Q: A tryptophan, the only one in the target, lies on a strand at the site where this nanobody is modelled to sit. The target is a toxin from Bacillota, or possibly one domain of it.

The target sequence is: MPTTEEIEKYLELVRLFIVEDKVDFIKGSDEKYTLGKLGISITDAFEMVKDLDVKNYYRGPSPDHRYPSQQVWEFGIPEIFEDEIPPHRDLYVKLTFRNTRGDLLMMSFHKARDLITYPYK

The starting nanobody is: QVQLVESGGGLVQPGGSLRLSCAASRSLSNIILAGWYRQAPGKERESVASHYSDDRTIYADSVKGRFTISRDNAKNTVYLQMNSLKPEDTAVYYCTTFDLRTSRFSWGQGTQVTVSS

Computed backbone of the complex, before any changes:
Amino acid sequence: MPTTEEIEKYLELVRLFIVEDKVDFIKGSDEKYTLGKLGISITDAFEMVKDLDVKNYYRGPSPDHRYPSQQVWEFGIPEIFEDEIPPHRDLYVKLTFRNTRGDLLMMSFHKARDLITYPYK
Amino acid sequence: QVQLVESGGGLVQPGGSLRLSCAASRSLSNIILAGWYRQAPGKERESVASHYSDDRTIYADSVKGRFTISRDNAKNTVYLQMNSLKPEDTAVYYCTTFDLRTSRFSWGQGTQVTVSS
Repeated sequence: MPTTEEIEKYLELVRLFIVEDKVDFIKGSDEKYTLGKLGISITDAFEMVKDLDVKNYYRGPSPDHRYPSQQVWEFGIPEIFEDEIPPHRDLYVKLTFRNTRGDLLMMSFHKARDLITYPYK
Repeated sequence: QVQLVESGGGLVQPGGSLRLSCAASRSLSNIILAGWYRQAPGKERESVASHYSDDRTIYADSVKGRFTISRDNAKNTVYLQMNSLKPEDTAVYYCTTFDLRTSRFSWGQGTQVTVSS
């Protein structure tokens, strides 16, 4: 499990890529639904990611289940979906840096499907 | 896994200079972040300097204008040039890197810097 210093440094790197517009966003159905439900753009979603802190850390780095060669970091933002029941109220965010593309991919941006735990809250 | 070995620490008088080196066991071409941390006795480890792949550098306020981080990709080495050293700079200095392929940080074993008259 990464230390708080490592999470802070990771998030600094994430913010750097967002500021430089070296980002991409997965266009899955859950992600499109989430943008619509929150009334936000892809740019707005990345602004929310820039505000992530150590307290939002969930888990990782770990191999992605579908693409095991990709290493992902997972975060949660609590109580985004107040019309849902627990555990679905939190926003789940999954990030990966893609070496060959030289960018940061927001791989997931949707309501939590499972309980998100926050080791450093 | 990248192995990192720091060197260049030692005893120096206030006002003196040292250059720390961090030799990487693999090419730095996949290293998006290189940095230096330090830990003084009884204190938490703190970030000192960071060098990002877009050449942005970030320094702790206590070292701005005195310390410079740089890379030499041909030698797979990260440097910390430390000038105008103060007793407050006494610490173990650690090199760290972030590798895009593994999405993990690597840490060296550290090198002692002691600034004392």

What surrounds that tryptophan, and how are swaps judged?

A: Both chains are numbered sequentially, without an antibody numbering scheme. The target's Trp73 and Phe97 lie on strands beside a helix carrying Glu6, Lys9, Tyr10, Leu13, Leu16 and Glu20. The binder's CDR3 spans strands and helix, while CDR1, CDR2 and some framework residues also meet the helix. All structures and outcomes here are computed, and none is measured in an experiment. Each variant is built on the incumbent, the best design so far, and compared with it.

Q: What does S103Q do in CDR3?

A: It is predicted to improve binding. The binder's Ser103 rests against the target's Gln71 and hydrogen bonds to Trp73 through both backbone and side chain. Glutamine keeps the Gln71 contact and the backbone bond, gives up the side-chain bond to Trp73, and reaches the target's Phe97, packing against it and hydrogen bonding to its backbone. That longer polar reach probably explains the gain. This variant becomes the incumbent.

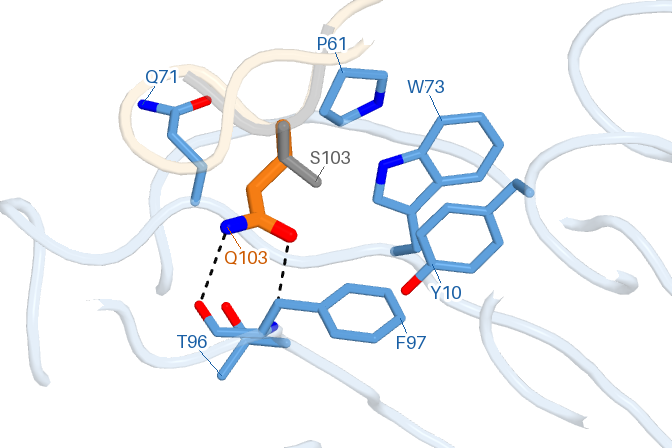
S103Q near the target's Gln71, Trp73 and Phe97, with the old side chain in gray, the new one in orange and target residues in blue. Only one of the repeated predictions is pictured each time, with dashes for its possible hydrogen bonds; a bond that most other predictions lack is treated as absent in the text.

Q: And L33Y, in CDR1?

A: Affinity is expected to rise. The binder's Leu33 touches only the target's Lys9, whereas tyrosine also covers Leu13, suggesting that a broad ring suits this face of the helix. In the framework, Arg45 gains a salt bridge to the target's Glu5, Glu44 no longer sits close to that like charge, and Ser47 loses its hydrogen bond to Lys9. Tyr33 joins Gln103 in the incumbent.

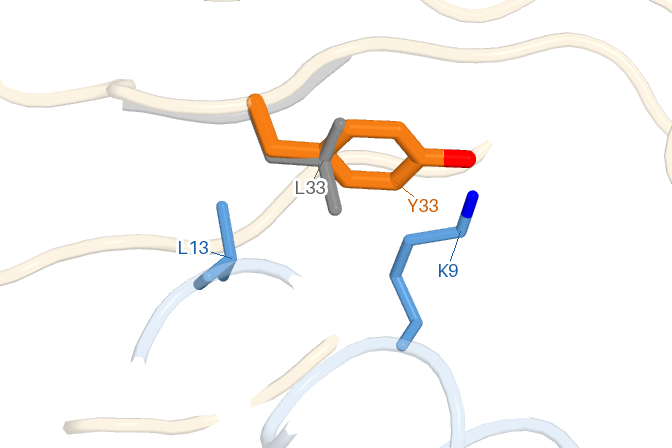
L33Y beside the target's Lys9 and Leu13.

Q: How does S50G fare in CDR2?

A: This swap is predicted to impair binding. The binder's Ser50 hydrogen bonds to the target's Lys9, and glycine, lacking a side chain, makes no lasting contact. The binder's Tyr33 also leaves Lys9, and its Trp107 loses a hydrogen bond to the target's Glu6. New contacts, including a salt bridge from the binder's Arg104 to Glu6, apparently do not compensate. Serine stays.

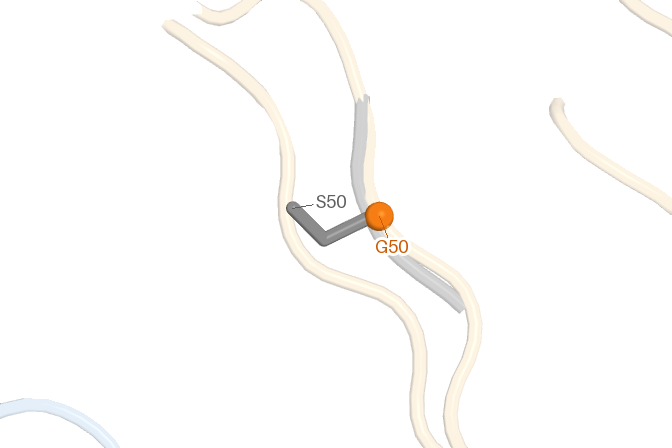
S50G, with the old binder laid onto the new pose and no target residue near enough to draw.

Q: What about F105V in CDR3?

A: It is expected to reduce affinity sharply. The binder's Phe105 lies against the target's Glu6, Lys9, Tyr10, Leu13 and Trp73, spanning helix and strand. Valine still meets Glu6, Lys9 and Tyr10, and adds a backbone hydrogen bond to Glu6, but falls short of Leu13 and Trp73. Despite new polar contacts elsewhere, it seems too small to replace the ring.

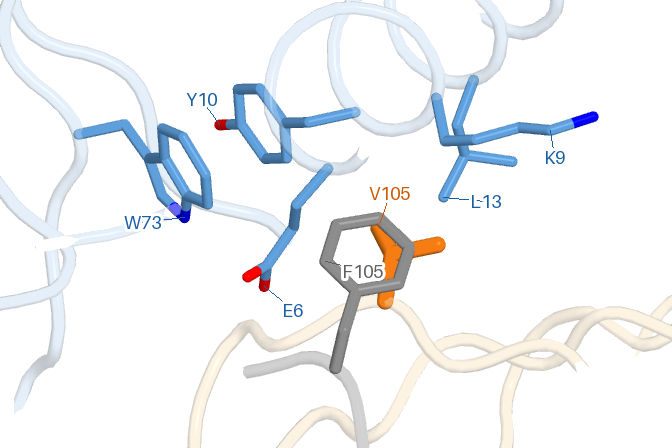
F105V among the target's Glu6, Lys9, Tyr10, Leu13 and Trp73.

Q: What happens with F98L, also in CDR3?

A: Binding is predicted to suffer. The binder's Phe98 nestles against the target's Tyr10, Leu13 and Phe97. Leucine holds on to Leu13 and Phe97 but loses Tyr10, and the binder's Asn30 loses its hydrogen bond to the target's Asn99. Hydrophobicity alone appears insufficient in this aromatic cluster.

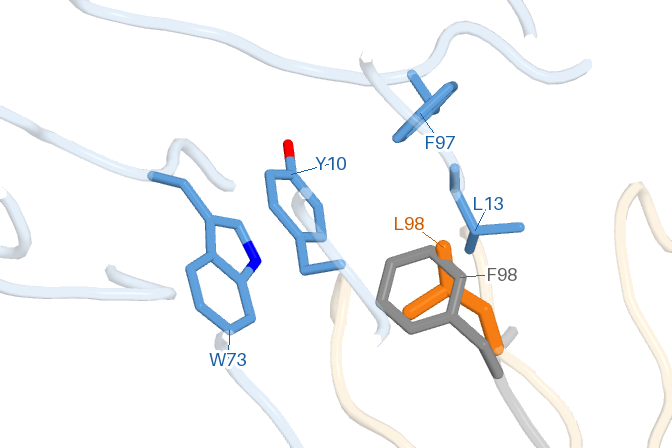
F98L with the target's Tyr10, Leu13, Trp73 and Phe97.

Q: Back at binder position 103, what does Q103M do?

A: It is predicted to impair binding severely. Methionine preserves glutamine's packing against the target's Gln71 and Phe97 and the backbone bond to Trp73, and even adds Tyr10. It cannot, however, donate the hydrogen bond to the backbone of Phe97. Since the side chains are similar in length, the amide is probably what matters.

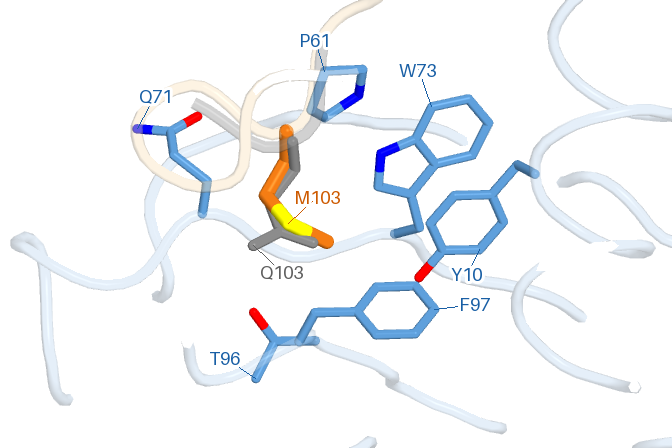
Q103M near the target's Tyr10, Gln71, Trp73 and Phe97.

Q: How does the CDR3 pair F98W/R104F turn out?

A: A large reduction in affinity is expected. In the incumbent, Phe98 sits in the target's aromatic cluster and Arg104 leans on the target's Pro61. The variant has no reliable modelled placement, so its contacts cannot be read. Tryptophan may be too bulky, but the loss cannot be assigned to either swap.

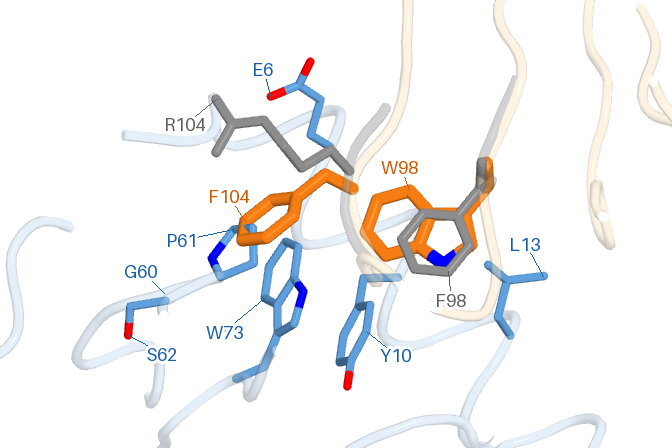
F98W/R104F laid onto the earlier design's pose, near the target's Tyr10, Leu13, Pro61 and Trp73.

Q: And F98E on its own?

A: This is predicted to impair binding greatly, and again the binder's position on the target is uncertain. Glutamate would put a charge where the phenyl ring meets the target's Tyr10, Leu13 and Phe97. Burying a carboxylate without a partner is costly, which is a plausible explanation.

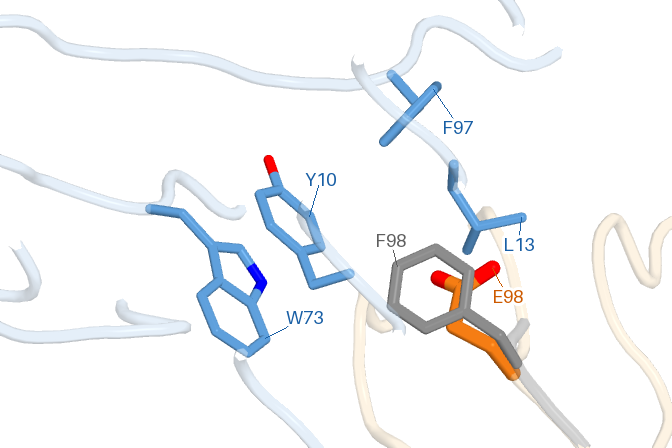
F98E laid onto the earlier design's pose, with the target's Tyr10, Leu13, Trp73 and Phe97.

Q: What does R56D/F98L give?

A: Affinity is expected to fall steeply. In CDR2, the binder's Arg56 forms a salt bridge with the target's Glu20; aspartate pairs with the target's Lys22 instead, and the binder shifts. Leu98 again misses the target's Tyr10, while the binder's Tyr33 leaves Lys9 and its Tyr52 leaves Leu13. The loss exceeds that of F98L alone, so the charge reversal probably adds to it in this combination.

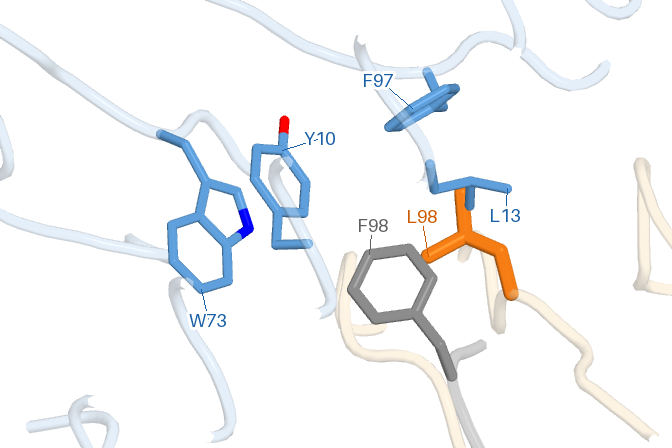
The F98L swap of this variant, with the target's Tyr10, Leu13, Trp73 and Phe97.

Q: And F98L/F105L?

A: The pair is predicted to impair binding heavily. The binder's Leu98 loses the target's Tyr10, and Leu105 retains only Lys9 and Leu13, giving up Glu6, Tyr10 and Trp73. The binder shifts, and its Arg45 trades the salt bridge with the target's Glu5 for a place near the like-charged Lys9. With both rings gone, neither position reaches Tyr10, which may be why this fares worse than F98L alone.

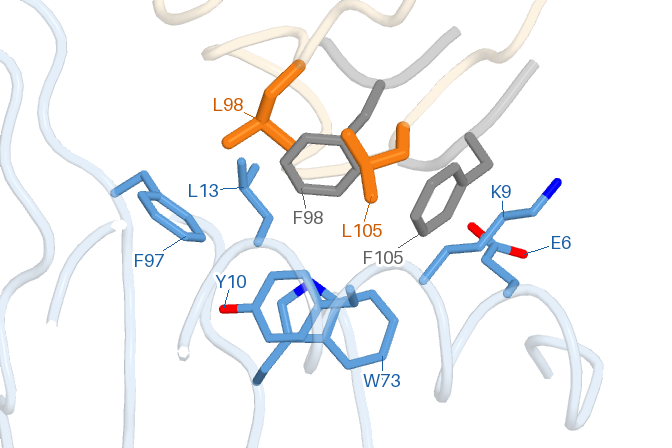
F98L/F105L among the target's Glu6, Lys9, Tyr10, Leu13, Trp73 and Phe97.

Q: What is the effect of Y33I?

A: It is expected to reduce affinity greatly. Isoleucine touches the same target residues as tyrosine, Lys9 and Leu13, so the contacts do not explain the drop. Tyrosine outdoes both leucine and isoleucine here, hinting that its flat ring fits better than a branched chain.

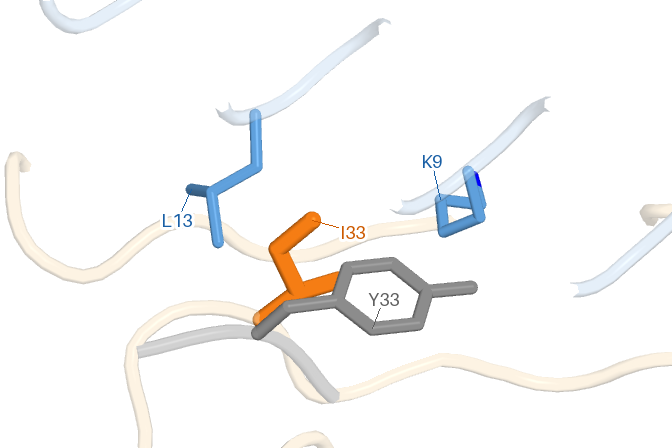
Y33I beside the target's Lys9 and Leu13.

Q: How about R104E?

A: Predicted binding is essentially unchanged. The binder's Arg104 rests on the target's Pro61, which glutamate only grazes. Tolerance of a reversed charge suggests that this side chain contributes little, although both its neighbours are sensitive. The incumbent keeps arginine.

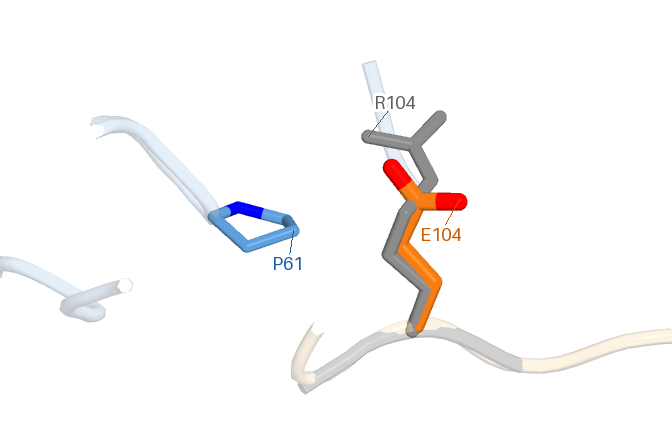
R104E next to the target's Pro61.

Q: What comes of I32K/Y33R in CDR1?

A: Binding is predicted to be badly impaired. The binder's Ile32 lies against the target's Phe17 and Phe97, and Tyr33 against Lys9 and Leu13. The variant docks differently, with Lys32 forming a salt bridge to the target's Asp51 and Arg33 to Asp44. The charges probably suit the original, largely nonpolar patch poorly, though their separate effects are unknown.

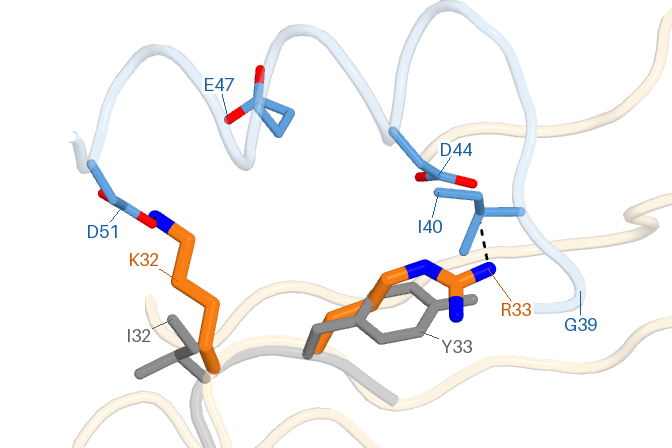
I32K/Y33R near the target's Asp44, Glu47 and Asp51, with the old binder laid onto the new pose.

Q: And L100I/R101K in CDR3?

A: Together they are expected to enhance affinity. The binder's Leu100 packs against the target's Phe97 and Asn99, and isoleucine adds Arg98. Binder position 101 only brushes the target's Gln71, as either arginine or lysine. A closer fit at 100 is plausible, but neither swap is tested alone, so the credit belongs to the pair. Both enter the incumbent, alongside Tyr33 and Gln103.

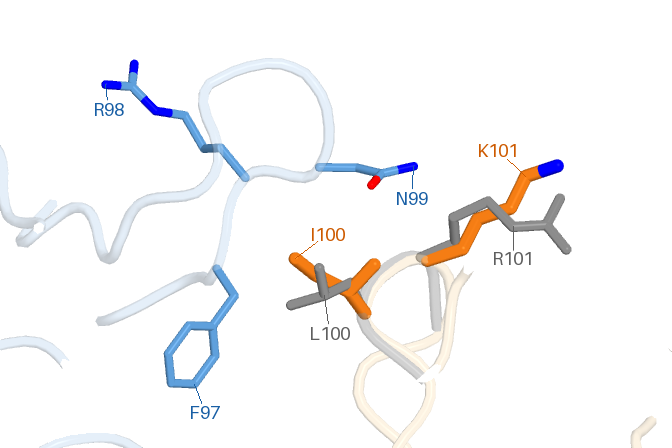
L100I/R101K by the target's Phe97, Arg98 and Asn99.

Q: What does D54S/R56K do in CDR2?

A: It leaves expected affinity about where it is. The binder's Asp54 sits near the target's like-charged Glu20, while serine makes only glancing contact with Glu20 and Lys22. Arg56 packs against the target's Leu16 and Glu20 and forms a salt bridge with the latter; lysine keeps only Leu16. Relief of the repulsion may offset the lost bridge. Neither swap is kept.

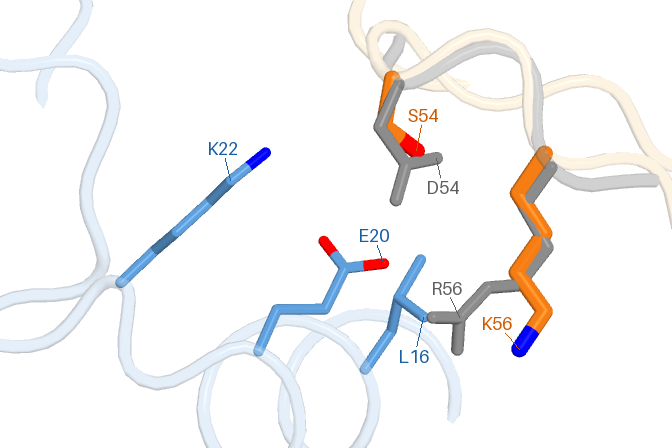
D54S/R56K near the target's Leu16, Glu20 and Lys22.

Q: And R56K alone?

A: By itself, it is predicted to impair binding. Here lysine keeps the salt bridge to the target's Glu20 but leaves Leu16, and the binder's Tyr52 loses a hydrogen bond to the target's Glu12. The bridge alone is apparently not enough. The comparison also suggests that D54S helps when lysine occupies position 56.

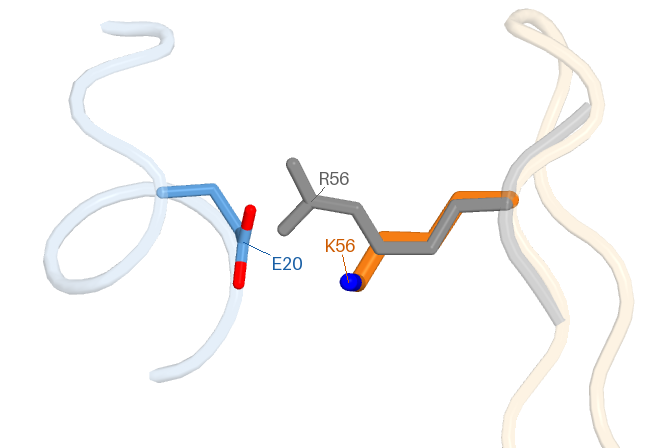
R56K by the target's Glu20, with the old binder laid onto the new pose.

Q: What about Y52R, in the same loop?

A: A steep loss of affinity is expected. The binder's Tyr52 covers the target's Leu13 and Leu16 and hydrogen bonds to Glu12. Arginine lies against Leu16, Phe17 and Glu20 instead, abandoning Leu13 and Glu12. The binder's Asn30 and Tyr33 also lose their contacts with the target's Asn99 and Lys9, respectively. Tyrosine seems to suit this spot by offering a ring to the leucines and a hydroxyl to the acid.

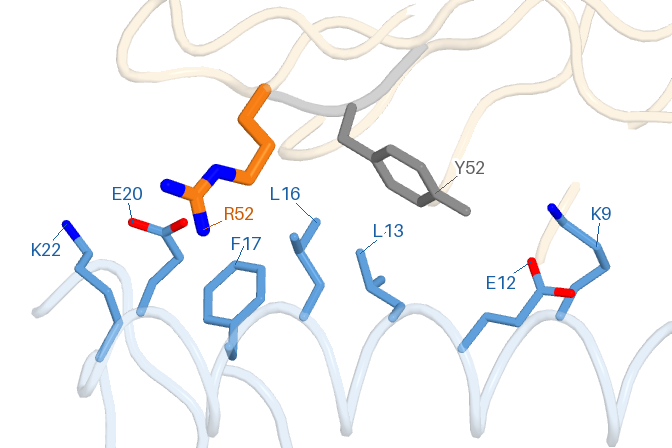
Y52R along the target's Glu12, Leu13, Leu16, Phe17 and Glu20.

Q: How does L28F fare in CDR1?

A: No real change in binding is predicted. Neither leucine nor phenylalanine makes a consistent contact with the target, so the larger ring presumably has nothing to act on. Leucine stays.

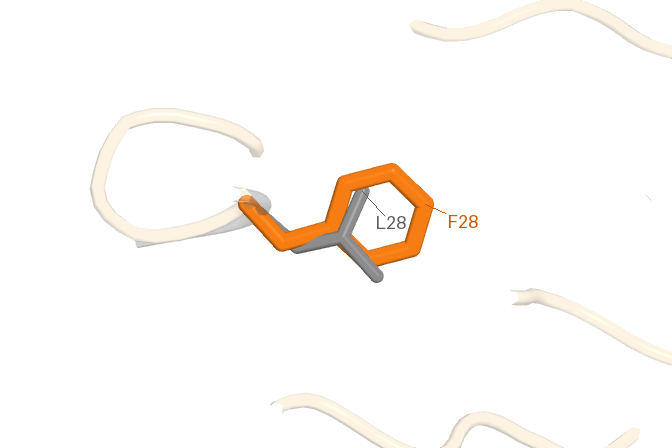
L28F, with no target residue close enough to draw.

Q: And R56Y?

A: Expected affinity holds about level. Tyrosine gives up arginine's salt bridge and packing with the target's Glu20 but still lies against Leu16. Both level variants at this position keep Leu16, and both losing ones lack it, so that packing may matter more than the charge. Arginine remains.

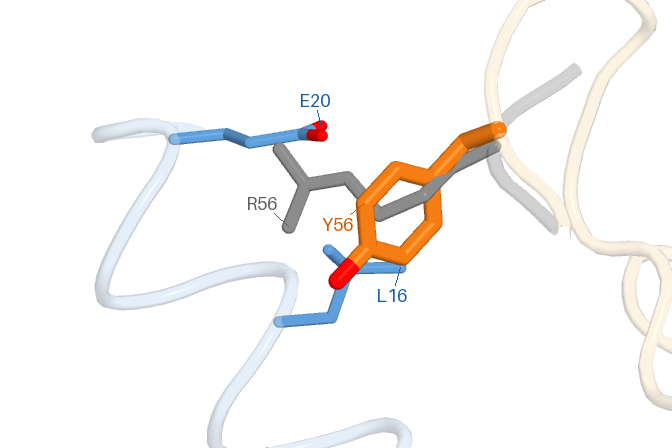
R56Y beside the target's Leu16 and Glu20.

Q: Which design comes out best overall?

A: The incumbent carrying L33Y/L100I/R101K/S103Q. It is predicted to bind far better than the starting nanobody, and its interface is modelled with confidence.

Its sequence is: QVQLVESGGGLVQPGGSLRLSCAASRSLSNIIYAGWYRQAPGKERESVASHYSDDRTIYADSVKGRFTISRDNAKNTVYLQMNSLKPEDTAVYYCTTFDIKTQRFSWGQGTQVTVSS

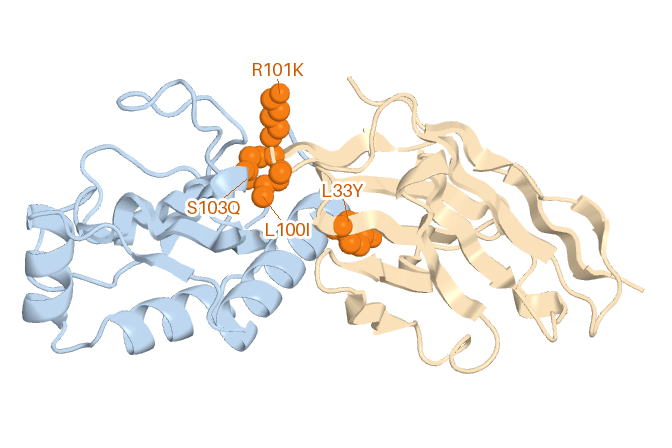
The final complex, with the target in pale blue, the binder in pale orange and side chains that differ from the start as orange spheres.

Q: What, then, does this target want from a binder?

A: The predictions favor aromatic cover over the target's Lys9, Tyr10 and Leu13, extending to Trp73 and Phe97. On the binder, that means phenylalanine at 98 and 105 and tyrosine at 33 and 52. They also favor particular hydrogen bonds: glutamine at 103 reaching the backbone of the target's Phe97, serine at 50 meeting Lys9, and the Tyr52 hydroxyl meeting Glu12. Ile100 and Lys101 are favored as a pair. Binder position 56 appears to want a side chain that lies against the target's Leu16, with arginine and tyrosine serving about equally, while 28 and 104 tolerate the single swaps tried.

The predictions argue against replacing those rings with aliphatic side chains, removing the polar groups at 50 and 103, or introducing charge at 52, at 98, or at 32 and 33 together. New salt bridges appear in several variants predicted to bind worse, so they are no substitute for the aromatic core.